Interviewer: The target is an HTH MarR-type domain-containing protein from the Parcubacteria group: MHSHTHDSEAVARAASRFFALRGAVRTKLAQGQRLGSSAWLRIETLKFITDYHHPTMGDVAEYFSITAPSATSLVTGLVRDGLVVRTRDPRDRRIARLSLSRAGKAKLEKILTRGTAIFDELFAQLSVAELAQFTETLERILCAARE

The starting minibinder is: GWNPYFLRYFAHYVAEQADILLDQYEEIKPQLRESTQADMEEYLRLLQERRDEGPDGDDEALAERIFRLYLKLDRVFDAFGLSDAEAQRRARQ

Where do they meet?

Designer: Binder helix 1 lies along the target helix carrying S8, E9, A12 and F19. Binder helix 3 and the following loop face target R22, R26, T27 and W40, while the loop after helix 1 runs beside target S65, I66 and T67. All structures and outcomes here are computed predictions, with no laboratory measurement behind them.

Interviewer: What happens with L32N+F77L+A85R?

Designer: Binder L32 grazes target S65 to T67, F77 grazes target R26, and A85 has no lasting contact. The predicted effect is strongly negative. The binder can no longer be placed reliably. Such light contacts hardly explain that, though L32 or F77 may support its fold.

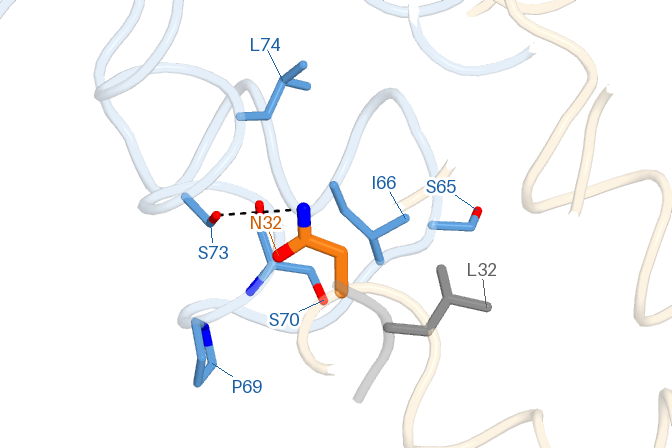
L32N near target S65, I66 and S70, with the old side chain gray, the new one orange and target residues blue. Here and below, any dashes link polar atoms that lie close in one sampled model; only those that persist from model to model count as bonds in the text.

Interviewer: And Q31V+F67Y+D74E?

Designer: Binder Q31 makes a backbone hydrogen bond with target T67, while in helix 3, F67 rests on target F19 and D74 forms a salt bridge with target R22. Together the mutations have a neutral predicted effect. V31 keeps the backbone bond and adds packing on target S70, but Y67 and E74 lose their contacts. Gains and losses may cancel.

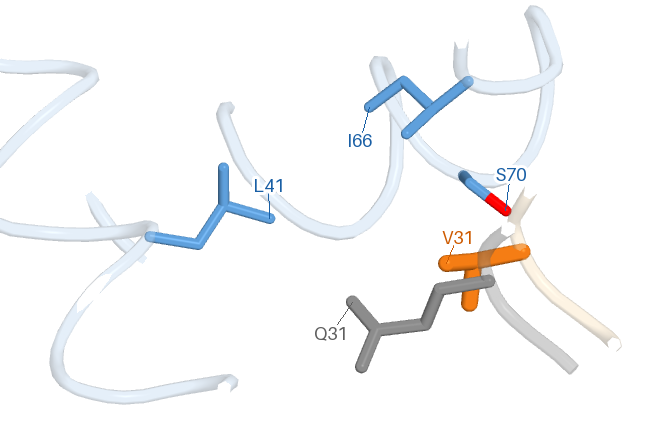
Q31V beside target L41, I66 and S70.

Interviewer: What about R89Y, in helix 4?

Designer: Binder R89 has no consistent target contact. The prediction is essentially unchanged. Tyrosine finds no partner either, so the position probably lies outside the interface. The starting design remains the current lead.

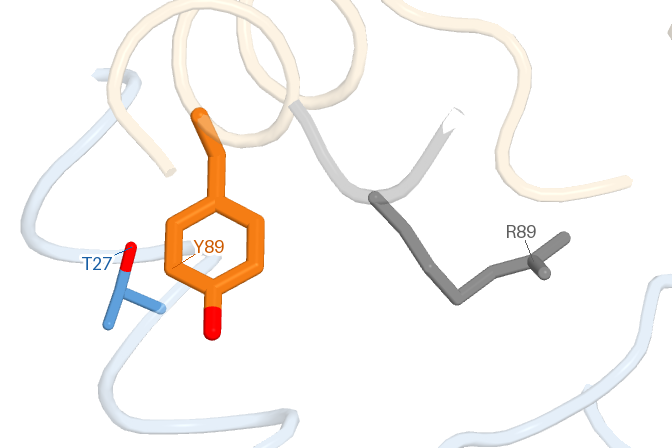
R89Y near target T27, with the old binder overlaid on the new pose.

Interviewer: How does D78W fare?

Designer: Binder D78, in helix 3, forms salt bridges with target R22 and R26 and a backbone hydrogen bond to target W40. The predicted effect is positive, making this the current lead. Tryptophan keeps that bond and packs against both arginines. Arginine's long chain and flat charged end suit an aromatic ring, which may outweigh exposed salt bridges. Binder N3 also gains a hydrogen bond to target S8.

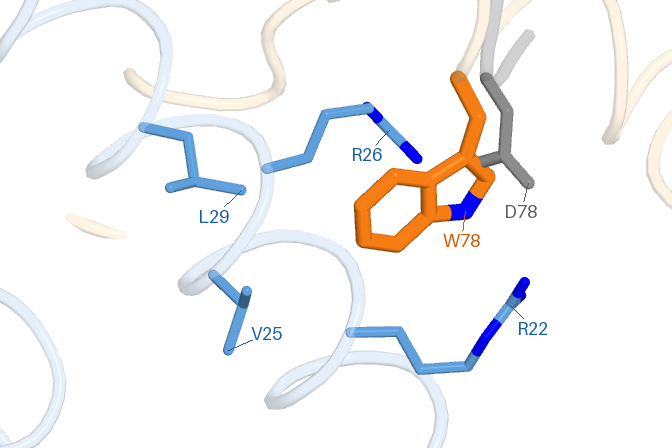
D78W among target R22, V25, R26 and L29.

Interviewer: What does Q31M do?

Designer: In the current lead, binder Q31 hydrogen-bonds to target S38, touches S70 and pairs with the T67 backbone. Here the predicted effect is positive, and M31 is carried forward. It gives up the S38 bond, keeps the other contacts and reaches target L41. A flexible, nonpolar side chain probably suits that leucine better than an amide does.

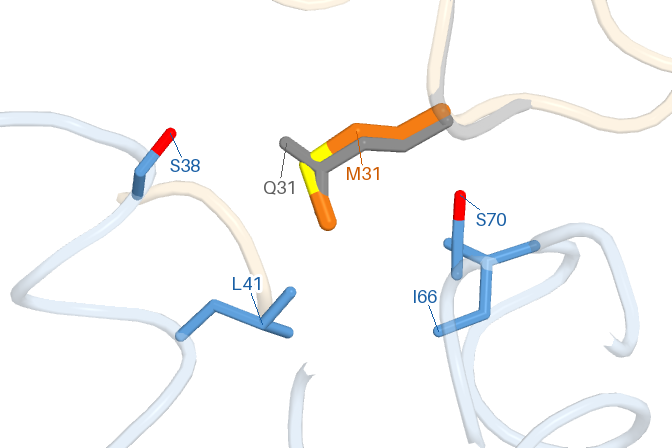
Q31M beside target S38, L41, I66 and S70.

Interviewer: And Y5H+Y13D+L82F?

Designer: In helix 1, binder Y5 leans on target E9 and Y13 on target A20. Loop residue L82 makes a backbone hydrogen bond to target R26. The set has a positive predicted effect and joins the current lead. H5 and F82 preserve those contacts, D13 forms a salt bridge with target R17, and binder Y70 bonds to target R22. The new charge pair may help, but no mutation is isolated.

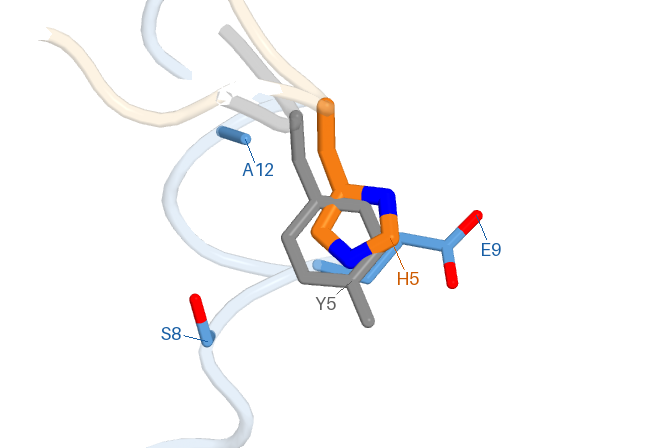
Y5H near target S8, E9 and A12.

Interviewer: What about Y9L+I28L+M31R?

Designer: Binder Y9 hydrogen-bonds to target E9 and covers A12, R13 and S16. I28 skims target S37, and M31 sits against target L41 and S70. The predicted effect is sharply negative. L9 retains only A12 and S16, L28 makes no lasting contact, and R31 keeps just the backbone bond. Lost packing at both ends of helix 1 is a plausible cause.

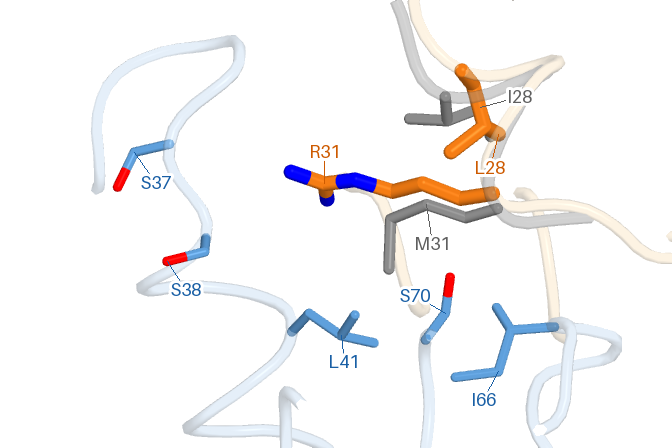
M31R and I28L near target S37, L41, I66 and S70.

Interviewer: How about H5L+W78D+A91Q?

Designer: Binder H5 touches target E9, W78 lies against target R22 and R26, and A91 brushes target Q31. This variant's predicted effect is negative. L5 still touches E9, Q91 has no partner, and D78 recovers its salt bridges, while binder F82 loses its bond to R26. That fits a preference for tryptophan at 78, although the other mutations may contribute.

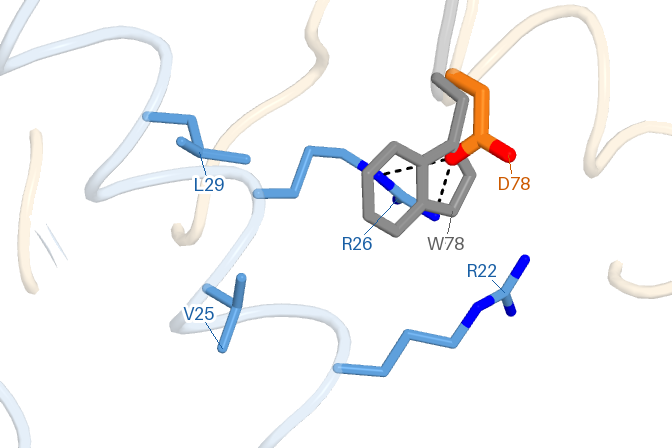
W78D among target R22, V25, R26 and L29.

Interviewer: And R33V?

Designer: Binder R33, in the loop after helix 1, pairs with the target S65 backbone and packs along S65 to T67. The predicted effect is neutral, so the current lead stays. Valine reproduces these contacts, suggesting that arginine's length and charge are dispensable.

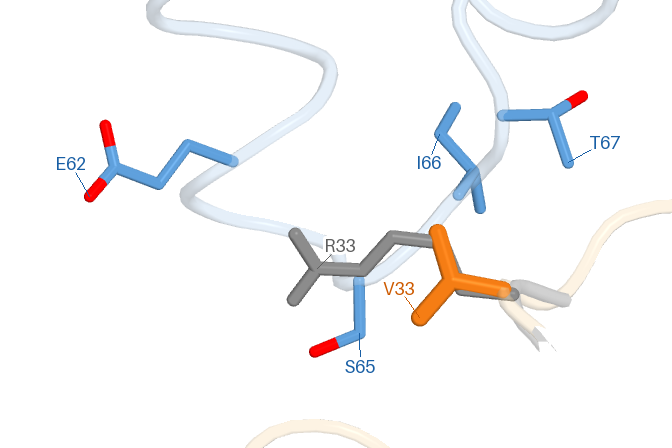
R33V beside target S65, I66 and T67.

Interviewer: What about N3V+R33V+S83I?

Designer: Binder N3 hydrogen-bonds to target S8, R33 lies along the same target loop, and S83 only grazes target T27 and Q31. The predicted effect comes out positive, and all three enter the current lead. V3 loses its contact, but neighboring W2 settles onto target S8, V11 and A12. I83 packs on T27, and V33 behaves as before. Since R33V alone is neutral, the added nonpolar packing around the other sites is the likelier explanation.

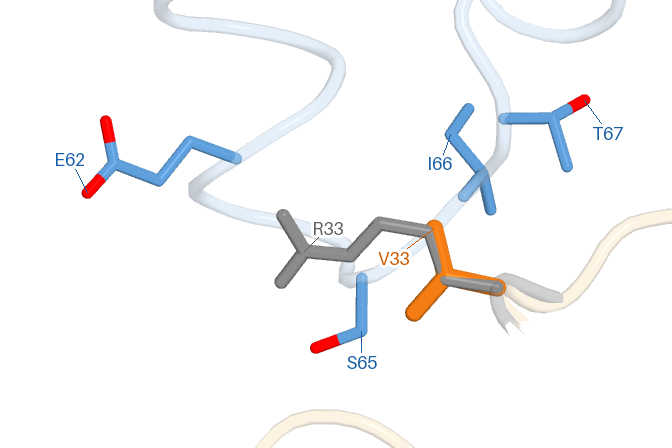
R33V with target E62, S65, I66 and T67.

Interviewer: What happens with F77W+F80M+I83V?

Designer: Binder F77 now rests on target R26, F80 fits against target S37, L41 and I66, and I83 meets target T27. The prediction shows a large negative effect. W77 loses its contact, and M80 keeps L41 and gains a backbone bond to S37 but misses I66. V83 still touches T27. Binder F82 and D84 also release R26, so the fit around that arginine may be disturbed.

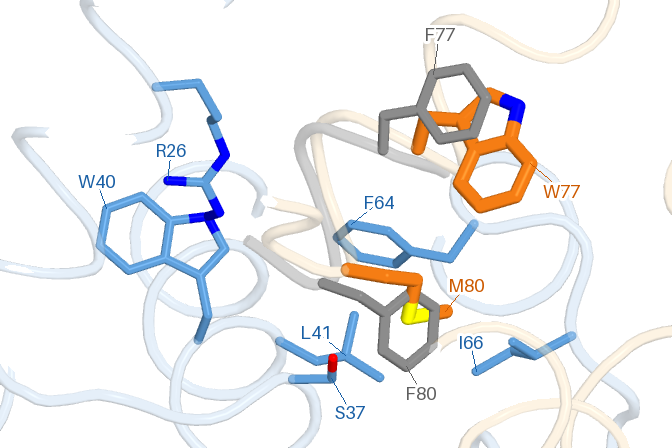
F80M and F77W near target R26, S37, L41 and I66.

Interviewer: And Y9N+T36D+D74Y?

Designer: Binder Y9 spans target E9, A12 and R13. T36, in helix 2, touches target S65, and D74 pairs with target R22. The predicted effect is strongly negative. The binder shifts, N9 loses contact, D36 scarcely reaches S65, and binder W2 leaves its patch. Y74 does meet target F19 and R22. Losing the ring at 9 may unseat helix 1, but the causes cannot be separated.

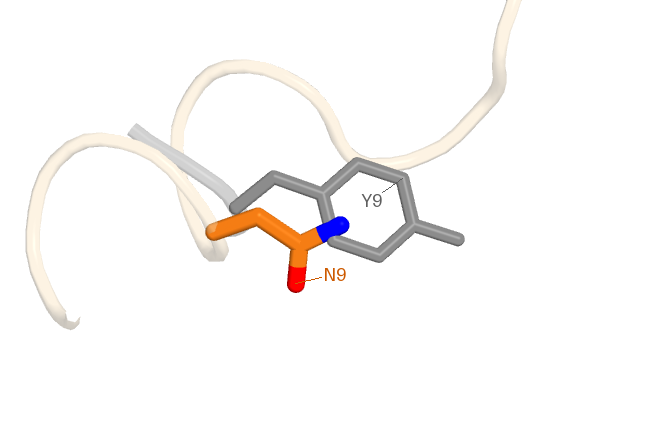
Y9N, with the old binder overlaid on the new pose and no target residue close enough to draw.

Interviewer: What does F67D+R75W+D84S do?

Designer: Binder F67 contacts target F19, and R75 contacts target Y63. Loop residue D84 touches target G23, forms a salt bridge with R26 and makes a backbone hydrogen bond to T27. The combined predicted effect is markedly negative. D67 and S84 lose their contacts, W75 moves to target F64, and binder D13 parts from target R17. Aspartate probably suits the nonpolar F19 surface poorly, and serine cannot replace the charge at 84.

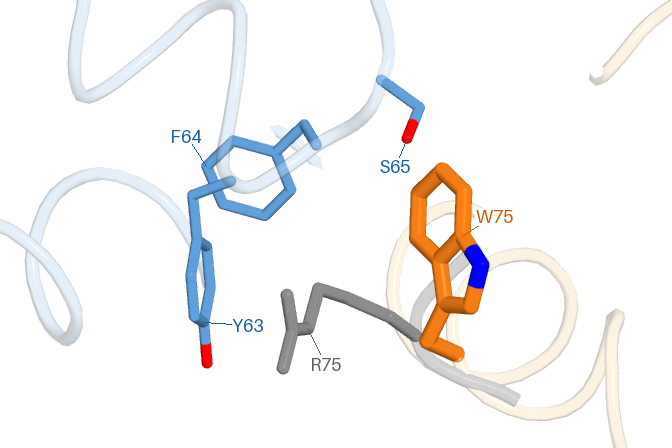
R75W near target Y63, F64 and S65.

Interviewer: How does F82Q fare?

Designer: Binder F82 bonds to target R26 through its backbone. The mutation has a negative predicted effect. Q82 loses that bond and merely skims target T27 and A30, and binder D84 loses its salt bridge. Leucine and phenylalanine both support the backbone bond, so a bulky nonpolar side chain may hold this loop in position.

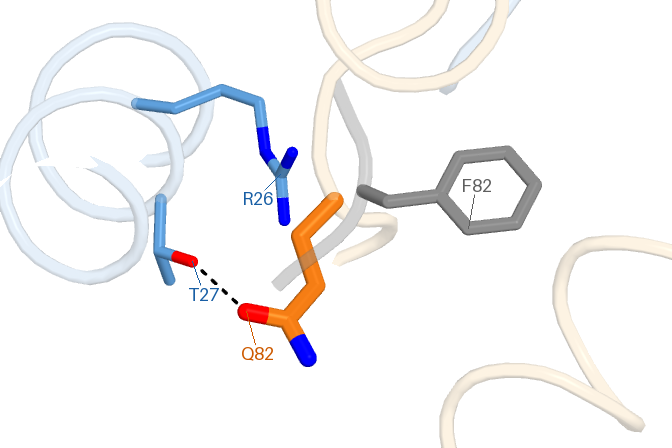
F82Q beside target R26 and T27.

Interviewer: And Y70R?

Designer: Binder Y70, in helix 3, packs on target F19 and hydrogen-bonds to R22. The predicted effect is negative. Arginine loses both interactions and puts a positive charge close to R22. Repulsion and the missing ring probably both matter, and helix 1 sheds some packing too.

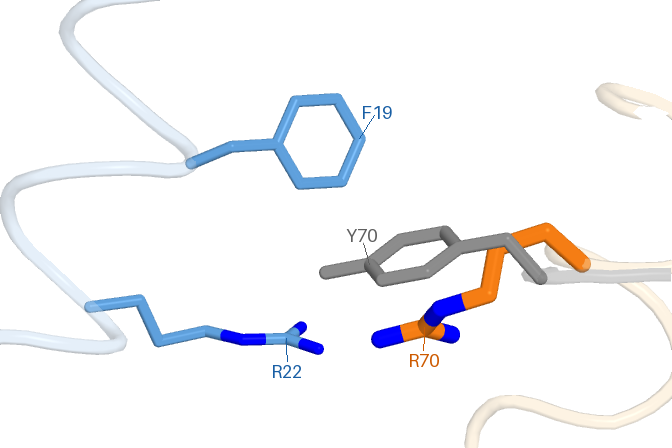
Y70R near target F19 and R22.

Interviewer: What about A87E?

Designer: Binder A87, in helix 4, has no regular target contact. The predicted effect is negligible, and the mutation is not kept. Glutamate touches target T27 and forms a salt bridge with K28, but an exposed charge pair may gain little over contact with water.

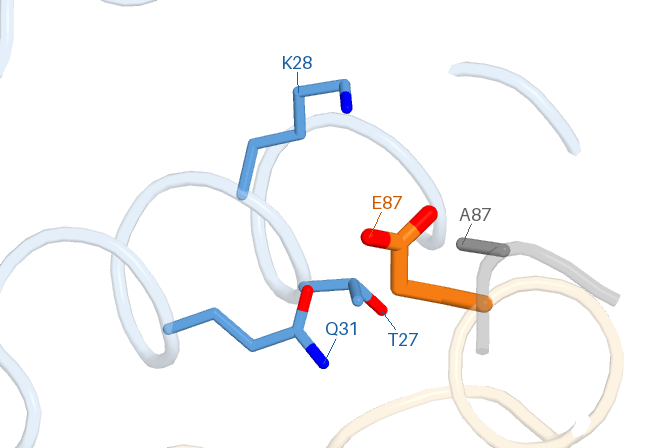
A87E near target T27, K28 and Q31.

Interviewer: And D84I?

Designer: Binder D84 engages target G23, R26 and T27. On its own, this mutation has a strongly negative predicted effect. Isoleucine retains only a faint touch on T27. The site apparently needs a small, negatively charged side chain beside R26, which also fits the variant containing D84S.

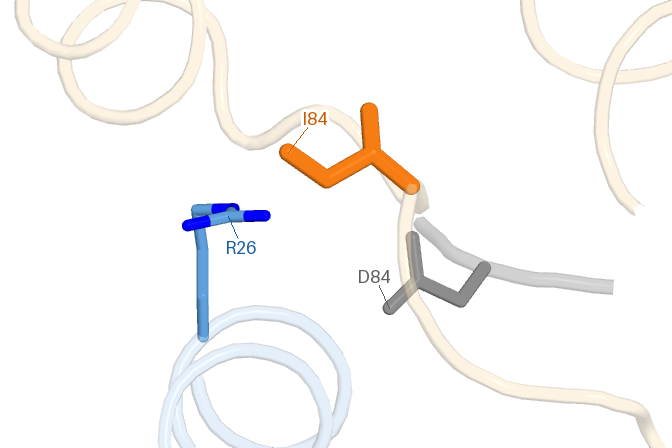
D84I near target R26, with the old binder overlaid on the new pose.

Interviewer: What happens with F77D+A79S+F80W?

Designer: In helix 3, binder F77 meets target R26, A79 meets target F64, and F80 meets target S37, L41 and I66. The predicted effect is heavily negative. D77 gains a salt bridge with R26, but the binder shifts, S79 leaves F64, and W80 moves to target R22, V25 and R26. Tryptophan may be too large for the original site, though the mutations are not separated.

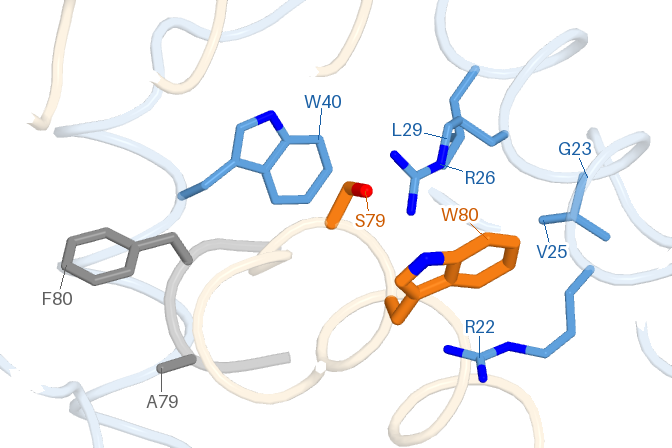
F80W and A79S near target R22, V25, R26 and W40, with the old binder overlaid on the new pose.

Interviewer: Which design comes out best overall?

Designer: The one carrying N3V+Y5H+Y13D+Q31M+R33V+D78W+L82F+S83I. Its interface is confidently modelled, and its predicted improvement over the start is large.

Its sequence is: GWVPHFLRYFAHDVAEQADILLDQYEEIKPMLVESTQADMEEYLRLLQERRDEGPDGDDEALAERIFRLYLKLDRVFWAFGFIDAEAQRRARQ

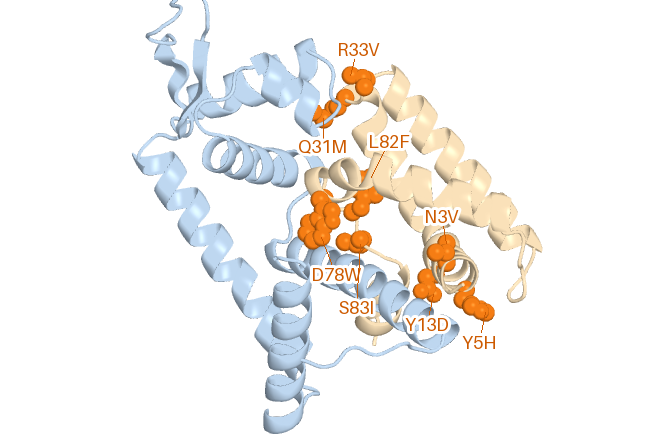
The final complex, with the target pale blue, the binder pale orange and side chains changed from the start as orange spheres.

Interviewer: What does this target want from a binder?

Designer: Around target R22 and R26, the predictions favor aromatic packing with a well-placed acid: binder Y70, W78 and D84, with a bulky nonpolar residue at 82. They also favor methionine at 31 against target L41, where the neighboring backbone pairs with target S65 and T67.

With less certainty, because the evidence comes from combined mutations, they favor binder W2, Y9 and D13 along the target's first helix, F77 against target R26, F80 against target L41 and I66, and I83 on target T27.

They argue against a positive charge at binder position 70, a polar replacement at 82 and removing the acid at 84. Extra salt bridges are no guarantee: tryptophan is predicted to outperform aspartate at 78, and the added charge pair at 87 brings no predicted gain.